# Reshaping a minibinder for a THIF-type NAD/FAD binding fold

The target is a THIF-type NAD/FAD binding fold domain-containing protein from Eubacteriales, and the sequence used here may represent just one of its domains. The binding site spans several strands and their neighboring helices and loops, mixing charged and polar side chains with nonpolar ones.

Target sequence: MLYDIYIIGTGATGSNLIGNIAQYAISEDKISEIILIDGDIVEEKNYRNQKFTKKDLLKNKAMVLAERYSRLNIQVSYIDEYIKKADQLVNIINSSNKTPIVISCIDNNNGRIILDSVFRDSSIKSIIYIDTGNGDEEERFGQTVIGVKENGKILAPPIGEYFPQIFDGDKEPEKLKNLSCSVQMVEKPQCLTTNVLSATTVFLALVNIVTYNKINGKFFKFNAESLELKIVN

The starting minibinder had 84 residues and met the target with two helices and the long loop between them.

Starting sequence: SRLAREVERLERKVQRSIDFIERSAFKKADRDAWERRFAGGDPDAPKESAPLAYRPRVSLEEMERRLRDLQRRLARARAAYAAE

Predicted structure:
Amino acid sequence: MLYDIYIIGTGATGSNLIGNIAQYAISEDKISEIILIDGDIVEEKNYRNQKFTKKDLLKNKAMVLAERYSRLNIQVSYIDEYIKKADQLVNIINSSNKTPIVISCIDNNNGRIILDSVFRDSSIKSIIYIDTGNGDEEERFGQTVIGVKENGKILAPPIGEYFPQIFDGDKEPEKLKNLSCSVQMVEKPQCLTTNVLSATTVFLALVNIVTYNKINGKFFKFNAESLELKIVN
Amino acid sequence: SRLAREVERLERKVQRSIDFIERSAFKKADRDAWERRFAGGDPDAPKESAPLAYRPRVSLEEMERRLRDLQRRLARARAAYAAE
Repeated sequence: MLYDIYIIGTGATGSNLIGNIAQYAISEDKISEIILIDGDIVEEKNYRNQKFTKKDLLKNKAMVLAERYSRLNIQVSYIDEYIKKADQLVNIINSSNKTPIVISCIDNNNGRIILDSVFRDSSIKSIIYIDTGNGDEEERFGQTVIGVKENGKILAPPIGEYFPQIFDGDKEPEKLKNLSCSVQMVEKPQCLTTNVLSATTVFLALVNIVTYNKINGKFFKFNAESLELKIVN
Repeated sequence: SRLAREVERLERKVQRSIDFIERSAFKKADRDAWERRFAGGDPDAPKESAPLAYRPRVSLEEMERRLRDLQRRLARARAAYAAE
């Protein structure tokens, strides 16, 4: 079976993941193409925990990483836009006869709602949907969830089944309108080690699926403070 | 055998390279067709979502060069397998 790897979000977790997947793809011939998707640009605040440098400033994050890893003689493409509707990604996926592995490294529920719809779309008969997320410096833990649909049948549920509050969307959009731009742009710090641990759980799962043809867990919890990684389901 | 697995590996790489070239051409044509339909920005026309701007990082010329290299490697691997 051949796979196309879609990486949605190339920031904190995504930029700590992509280099390993690109290196893995050099020798794993079951990976057909890697597609990086992100509408965001590189800013100075990203240097502390995202794999960007000063020469990347103000460039699109997905473009920077696609250029960096295309030099490994692997098939890499990028989309420098946010996905706003499920059909946008479904159309890209259906332009290939390979099995999609969609990896979500995003930090918002509105994006997760869109990706849940992609996973459930009836035109996509087989898809693997991996979502990973982690907290800030006070919550150095997170989860990775693997949804699986094969021949139109859901064999493992996507993240929204474990966390139905995702479908409430992102809270406080009207409150954010009333705040100054500087207050709205203040990010809660994340630890680089939590981002790396999050990315590592995705990479471990990906290798098990692609090279070893197995899923050794569908829902992982990880904790960068206690140094625990455990399978919940 | 090891030579047979190498031939199969290279055959897959050749097919992936072909598929990549074809997908790139298809997505470009799809975007170009959308642009022709909606160029000029008619404010009364129903708007469809634009296809995402899928951008292969290597040029068509470089994709074709990589394909030719893989085809040469496959031909050599097939000759070696046939000699066993």

All structures and binding effects below were predicted rather than measured, so experiments could tell a different story. Each variant was built from and compared with the reference, meaning the best design up to that point. Mutations always refer to the binder and were carried forward only where stated.

## R23M/S49L

R23M/S49L was predicted to weaken binding. In the binder's first helix, Arg23 had formed salt bridges with target Asp4 and Glu33 and hydrogen bonds with Tyr6, Ser95 and the Ile92 backbone. Binder loop residue Ser49 had hydrogen-bonded to target Lys85. Nonpolar replacements cannot maintain such bonds, though the variant could not be placed reliably and neither mutation was tested alone.

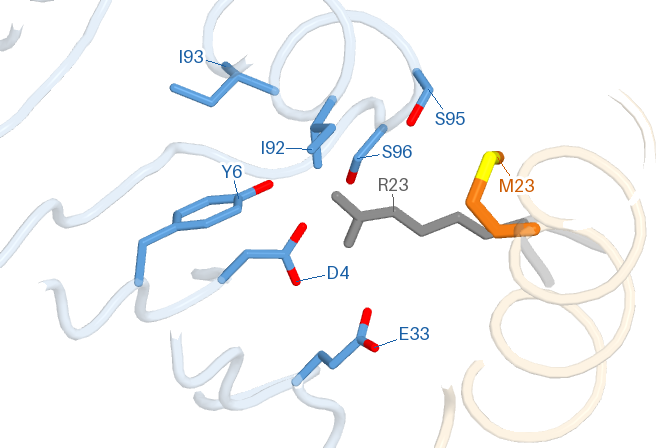
R23M near target Asp4, Tyr6 and Glu33, with the old side chain in gray, the new one in orange and target residues in blue. Here and below, any dashes link polar atoms that lie close in one sampled model; some don't hold up in repeat predictions, and the text doesn't count them.

## F20Y

F20Y left expected affinity about the same. Binder Phe20, in the first helix, had rested against target Glu33 and Gln75. Tyrosine keeps the aromatic ring and adds a hydroxyl, which may explain the tolerance, although its placement was uncertain.

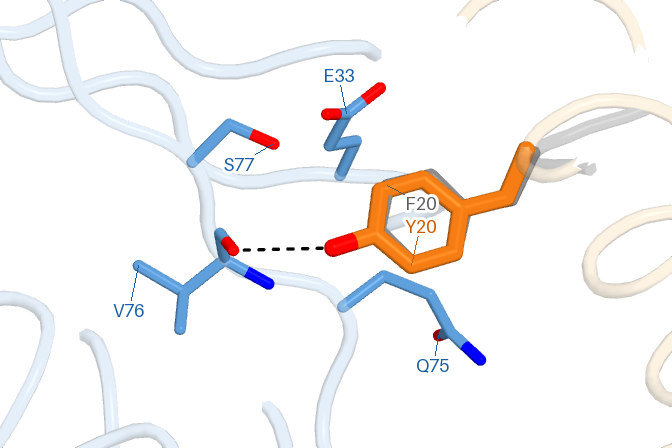
F20Y beside target Glu33 and Gln75.

## L52F/R66K

L52F/R66K was a poorer predicted binder. Binder loop residue Leu52 had nestled among target Ile79, Glu81, Gln88 and Ile92, while Arg66 in the binder's second helix had hydrogen-bonded to target Asn73 and the Ser70 backbone. Phenylalanine may be too bulky or lysine too short, but no dependable structure emerged to distinguish these possibilities.

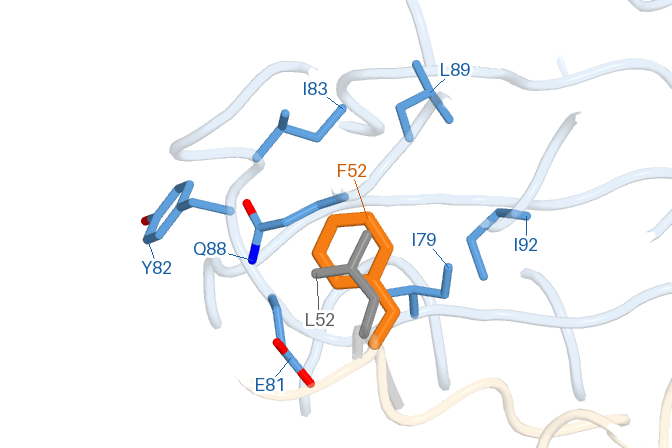
L52F among target Ile79, Glu81, Gln88 and Ile92.

## A50Y

With A50Y, predicted binding hardly moved. The binder's loop alanine had only grazed target Gln88. Tyrosine lay against target Glu81 and hydrogen-bonded to it, while its backbone bonded to Gln88. Binder Ser49 lost its hydrogen bond to target Lys85, perhaps offsetting these gains.

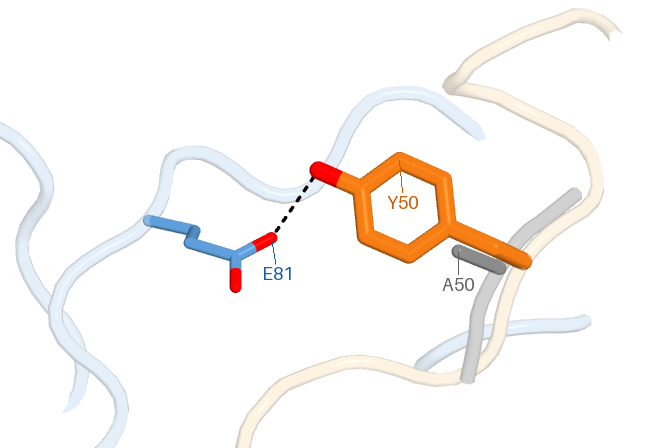
A50Y next to target Glu81.

## R55Y

R55Y was expected to reduce affinity. Binder loop residue Arg55 had paired backbones with target Tyr78, leaned against that residue and formed a salt bridge with Asp80. Losing the positive charge or adding a rigid ring could be responsible, but the new arrangement was unresolved.

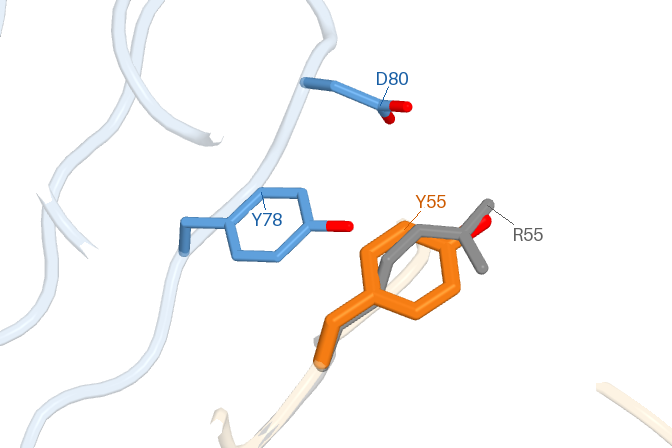
R55Y near target Tyr78 and Asp80.

## D19Y

D19Y gave a poorer predicted binder. Asp19, in the binder's first helix, had formed a salt bridge with target Lys98. Neutral tyrosine cannot supply that charge pairing, a plausible cause even without a trustworthy model of the complex.

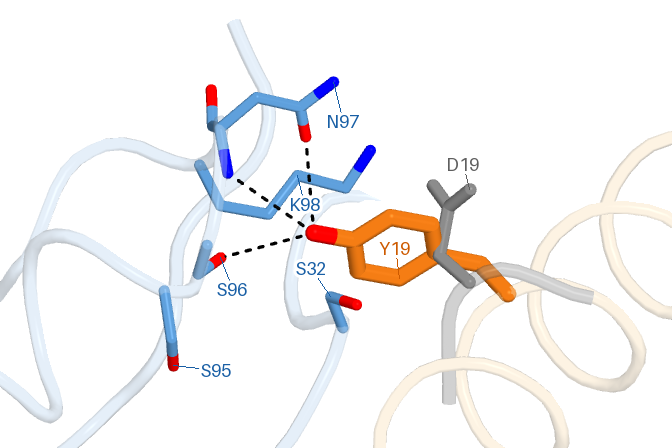
D19Y near target Ser32 and Lys98.

## R16P/S49L

R16P/S49L made little difference to predicted binding. Binder Arg16 had contacted target Ser32 and hydrogen-bonded to the Asp29 backbone, and binder Ser49 had bonded to target Lys85. Neither replacement offers those bonds, and proline tends to disrupt helices. The contacts do not explain this result, and the binder's placement was doubtful.

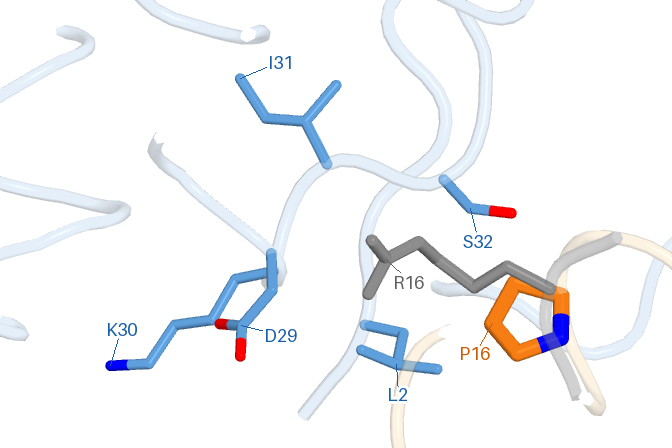
R16P beside target Asp29 and Ser32.

## S17N/R31W

Together, S17N/R31W were predicted to weaken binding. Both positions lie in the binder's first helix, where Ser17 had brushed target Gln75 and Arg31 had just reached target Glu81. With such marginal contacts and no reliable new structure, the cause remained unclear.

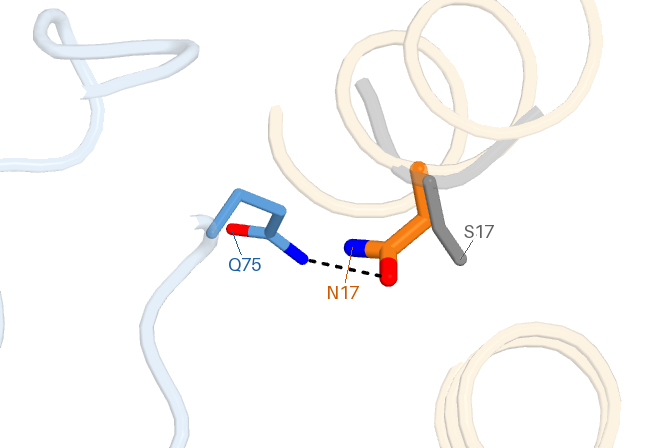
S17N next to target Gln75.

## D30Q

D30Q was expected to enhance affinity and became the reference. In the binder's first helix, Asp30 had made no consistent contact, whereas Gln30 lightly touched target Asn91. Binder Lys27 traded contact with target Ile92 for a hydrogen bond to Asn91, while binder Ser49 and Tyr54 lost hydrogen bonds to target Lys85 and Ser77, respectively. Removing a negative charge one turn from Lys27 may have freed it to reorient, though these mixed changes do not clearly explain the gain.

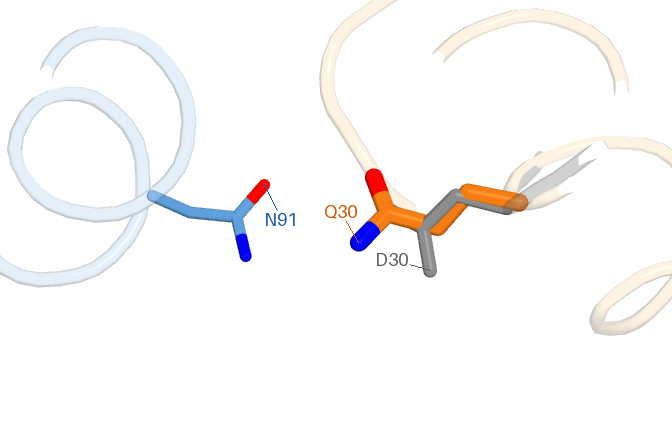
D30Q near target Asn91.

## F20H

F20H was predicted to weaken binding. Histidine retained phenylalanine's contacts with target Glu33 and Gln75 and added a hydrogen bond to Glu33. Binder Tyr54 regained its bond to target Ser77, while binder Arg66 lost its bond to the target's Ser70 backbone. A smaller, more polar ring may cover this surface less well, despite the added bond.

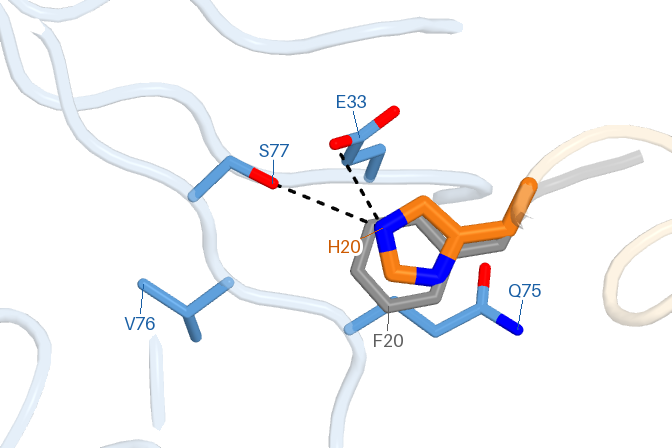
F20H beside target Glu33, Gln75 and Ser77.

## F20R

F20R was a much poorer predicted binder. Arginine might seem a natural partner for target Glu33, but no convincing bound arrangement emerged. A flexible, charged chain probably substitutes badly for the flat ring that had covered Glu33 and Gln75.

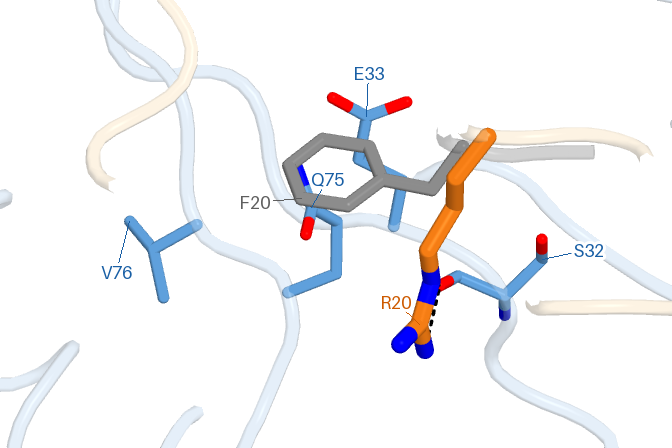
F20R near target Ser32, Glu33 and Gln75.

## R57G

R57G was predicted to strengthen binding greatly and joined D30Q in the reference. Binder loop residue Arg57 had lain across target Ala66, Glu67, Ser70 and Tyr78, forming a salt bridge with Glu67. Glycine gave all that up, keeping only the backbone hydrogen bond to target Val76, and binder Phe20 gained contact with Val76. Less bulk or greater backbone freedom may have let the loop settle more comfortably along the target strand.

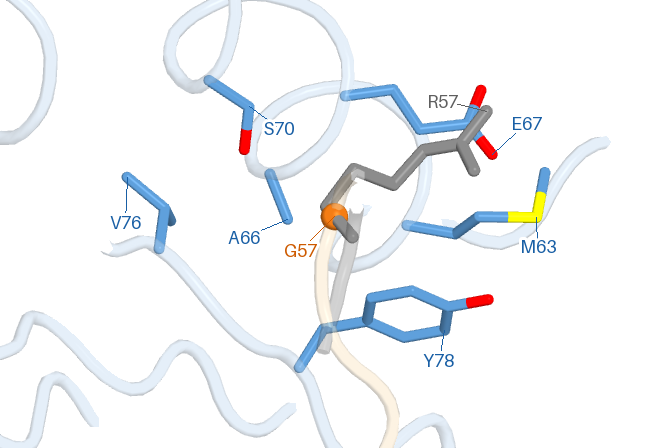
R57G near target Glu67, Ser70, Val76 and Tyr78.

## S17V/K27E

Expected affinity held roughly steady with S17V/K27E. Binder Val17, like serine before it, only skimmed target Gln75. In this reference, binder Lys27 sat loosely by target Asn91, Ile92 and Ser95. Glutamate added a hydrogen bond to Ser95, which may have been worth little in competition with water.

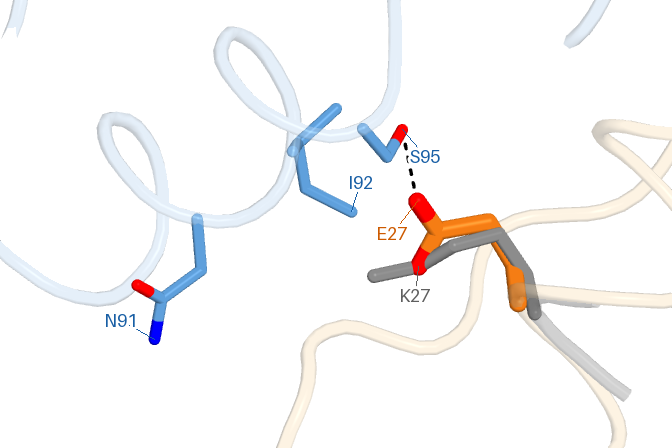
K27E beside target Asn91, Ile92 and Ser95.

## R55K

R55K was a comparable predicted binder. Lysine preserved the backbone pairing and packing with target Tyr78 and made a salt bridge to Asp80, which arginine lacked in this reference. Set beside R55Y, this suggests that the position suits a flexible, positive side chain.

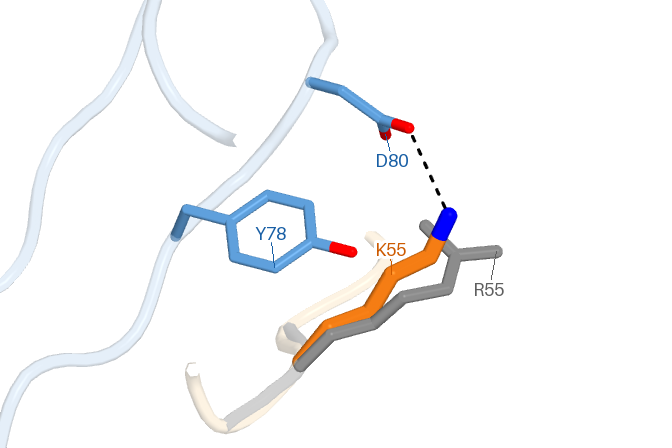
R55K near target Tyr78 and Asp80.

## R16N

R16N had no appreciable effect on predicted binding. Asparagine lost arginine's salt bridge to target Asp29, but kept the bond to its backbone and added one to Ser32. Binder Arg12 also reached target Leu2, and binder Lys13 bonded to the target's Ile26 backbone, possibly balancing the loss.

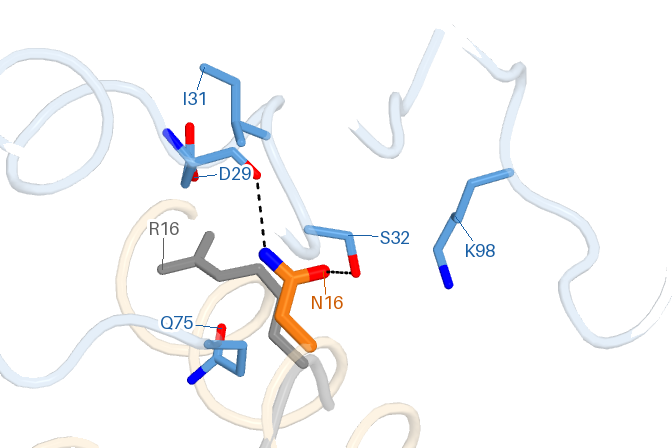
R16N beside target Asp29 and Ser32.

## F20I

F20I was expected to reduce affinity sharply. Isoleucine still touched target Glu33 and Gln75 but missed Val76. Binder Arg12, Arg23 and Phe26 also lost packing contacts, although binder Arg31 and Tyr54 gained interactions. Hydrophobicity alone was apparently insufficient: the substitutions at this position together point to a need for a broad aromatic ring.

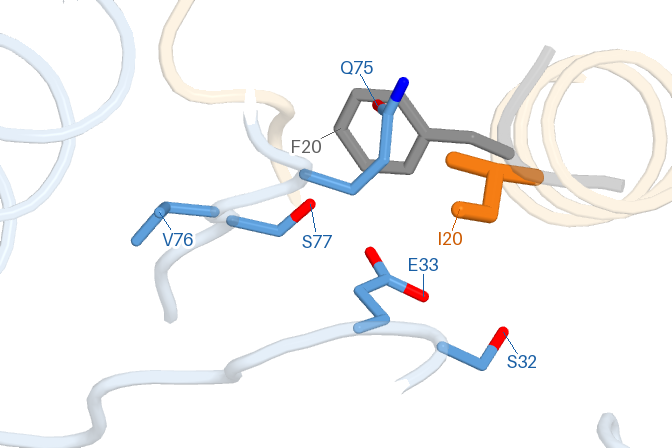
F20I near target Glu33, Gln75 and Val76.

## K27L/G40A

K27L/G40A was a better predicted binder, and both mutations were kept. Where lysine had made only glancing contact, binder Leu27 settled against target Ile92 and Ser95, and binder Gln30 gained a hydrogen bond to target Asn91. Position 40, also in the first helix, had no persistent target contact before or after. Leucine plausibly suits nonpolar Ile92, and alanine may steady the helix, but their contributions were not separated.

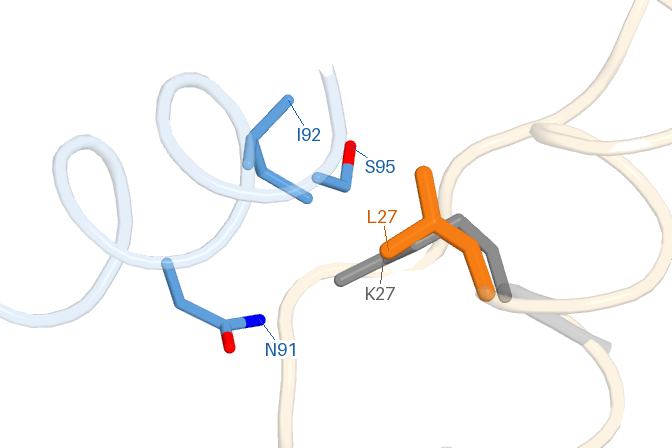
K27L beside target Asn91, Ile92 and Ser95.

## The final design: K27L/D30Q/G40A/R57G

The best design carried K27L/D30Q/G40A/R57G. It was a far better predicted binder than the start, with a confidently modelled interface.

Final sequence: SRLAREVERLERKVQRSIDFIERSAFLKAQRDAWERRFAAGDPDAPKESAPLAYRPGVSLEEMERRLRDLQRRLARARAAYAAE

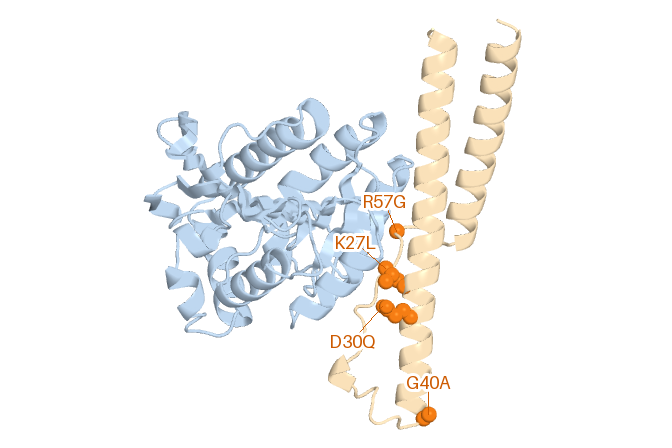
The final complex, with the target in pale blue, the binder in pale orange and side chains that differ from the start as orange spheres.

## What this target wants from a binder

Along the binder's first helix, the predictions favor a broad aromatic ring at position 20, with phenylalanine covering target Glu33, Gln75 and Val76. They also support keeping binder Asp19 opposite target Lys98 and, less directly, binder Arg23 opposite target Asp4 and Glu33. Near target Asn91 and Ile92, they prefer neutral glutamine at binder position 30 and leucine at 27, the latter tested only alongside alanine at 40.

In the binder's loop, they favor backbone pairing with target Val76 and Tyr78, using glycine at 57 and arginine or lysine at 55. Binder Leu52 and Arg66 appear worth retaining, although they were only changed together. Positions 16 and 50 tolerated the substitutions tried.

The predictions argue against histidine, arginine or isoleucine at binder position 20, tyrosine at 19 or 55, and arginine at 57, where a side chain rich in contacts fared much worse than having none.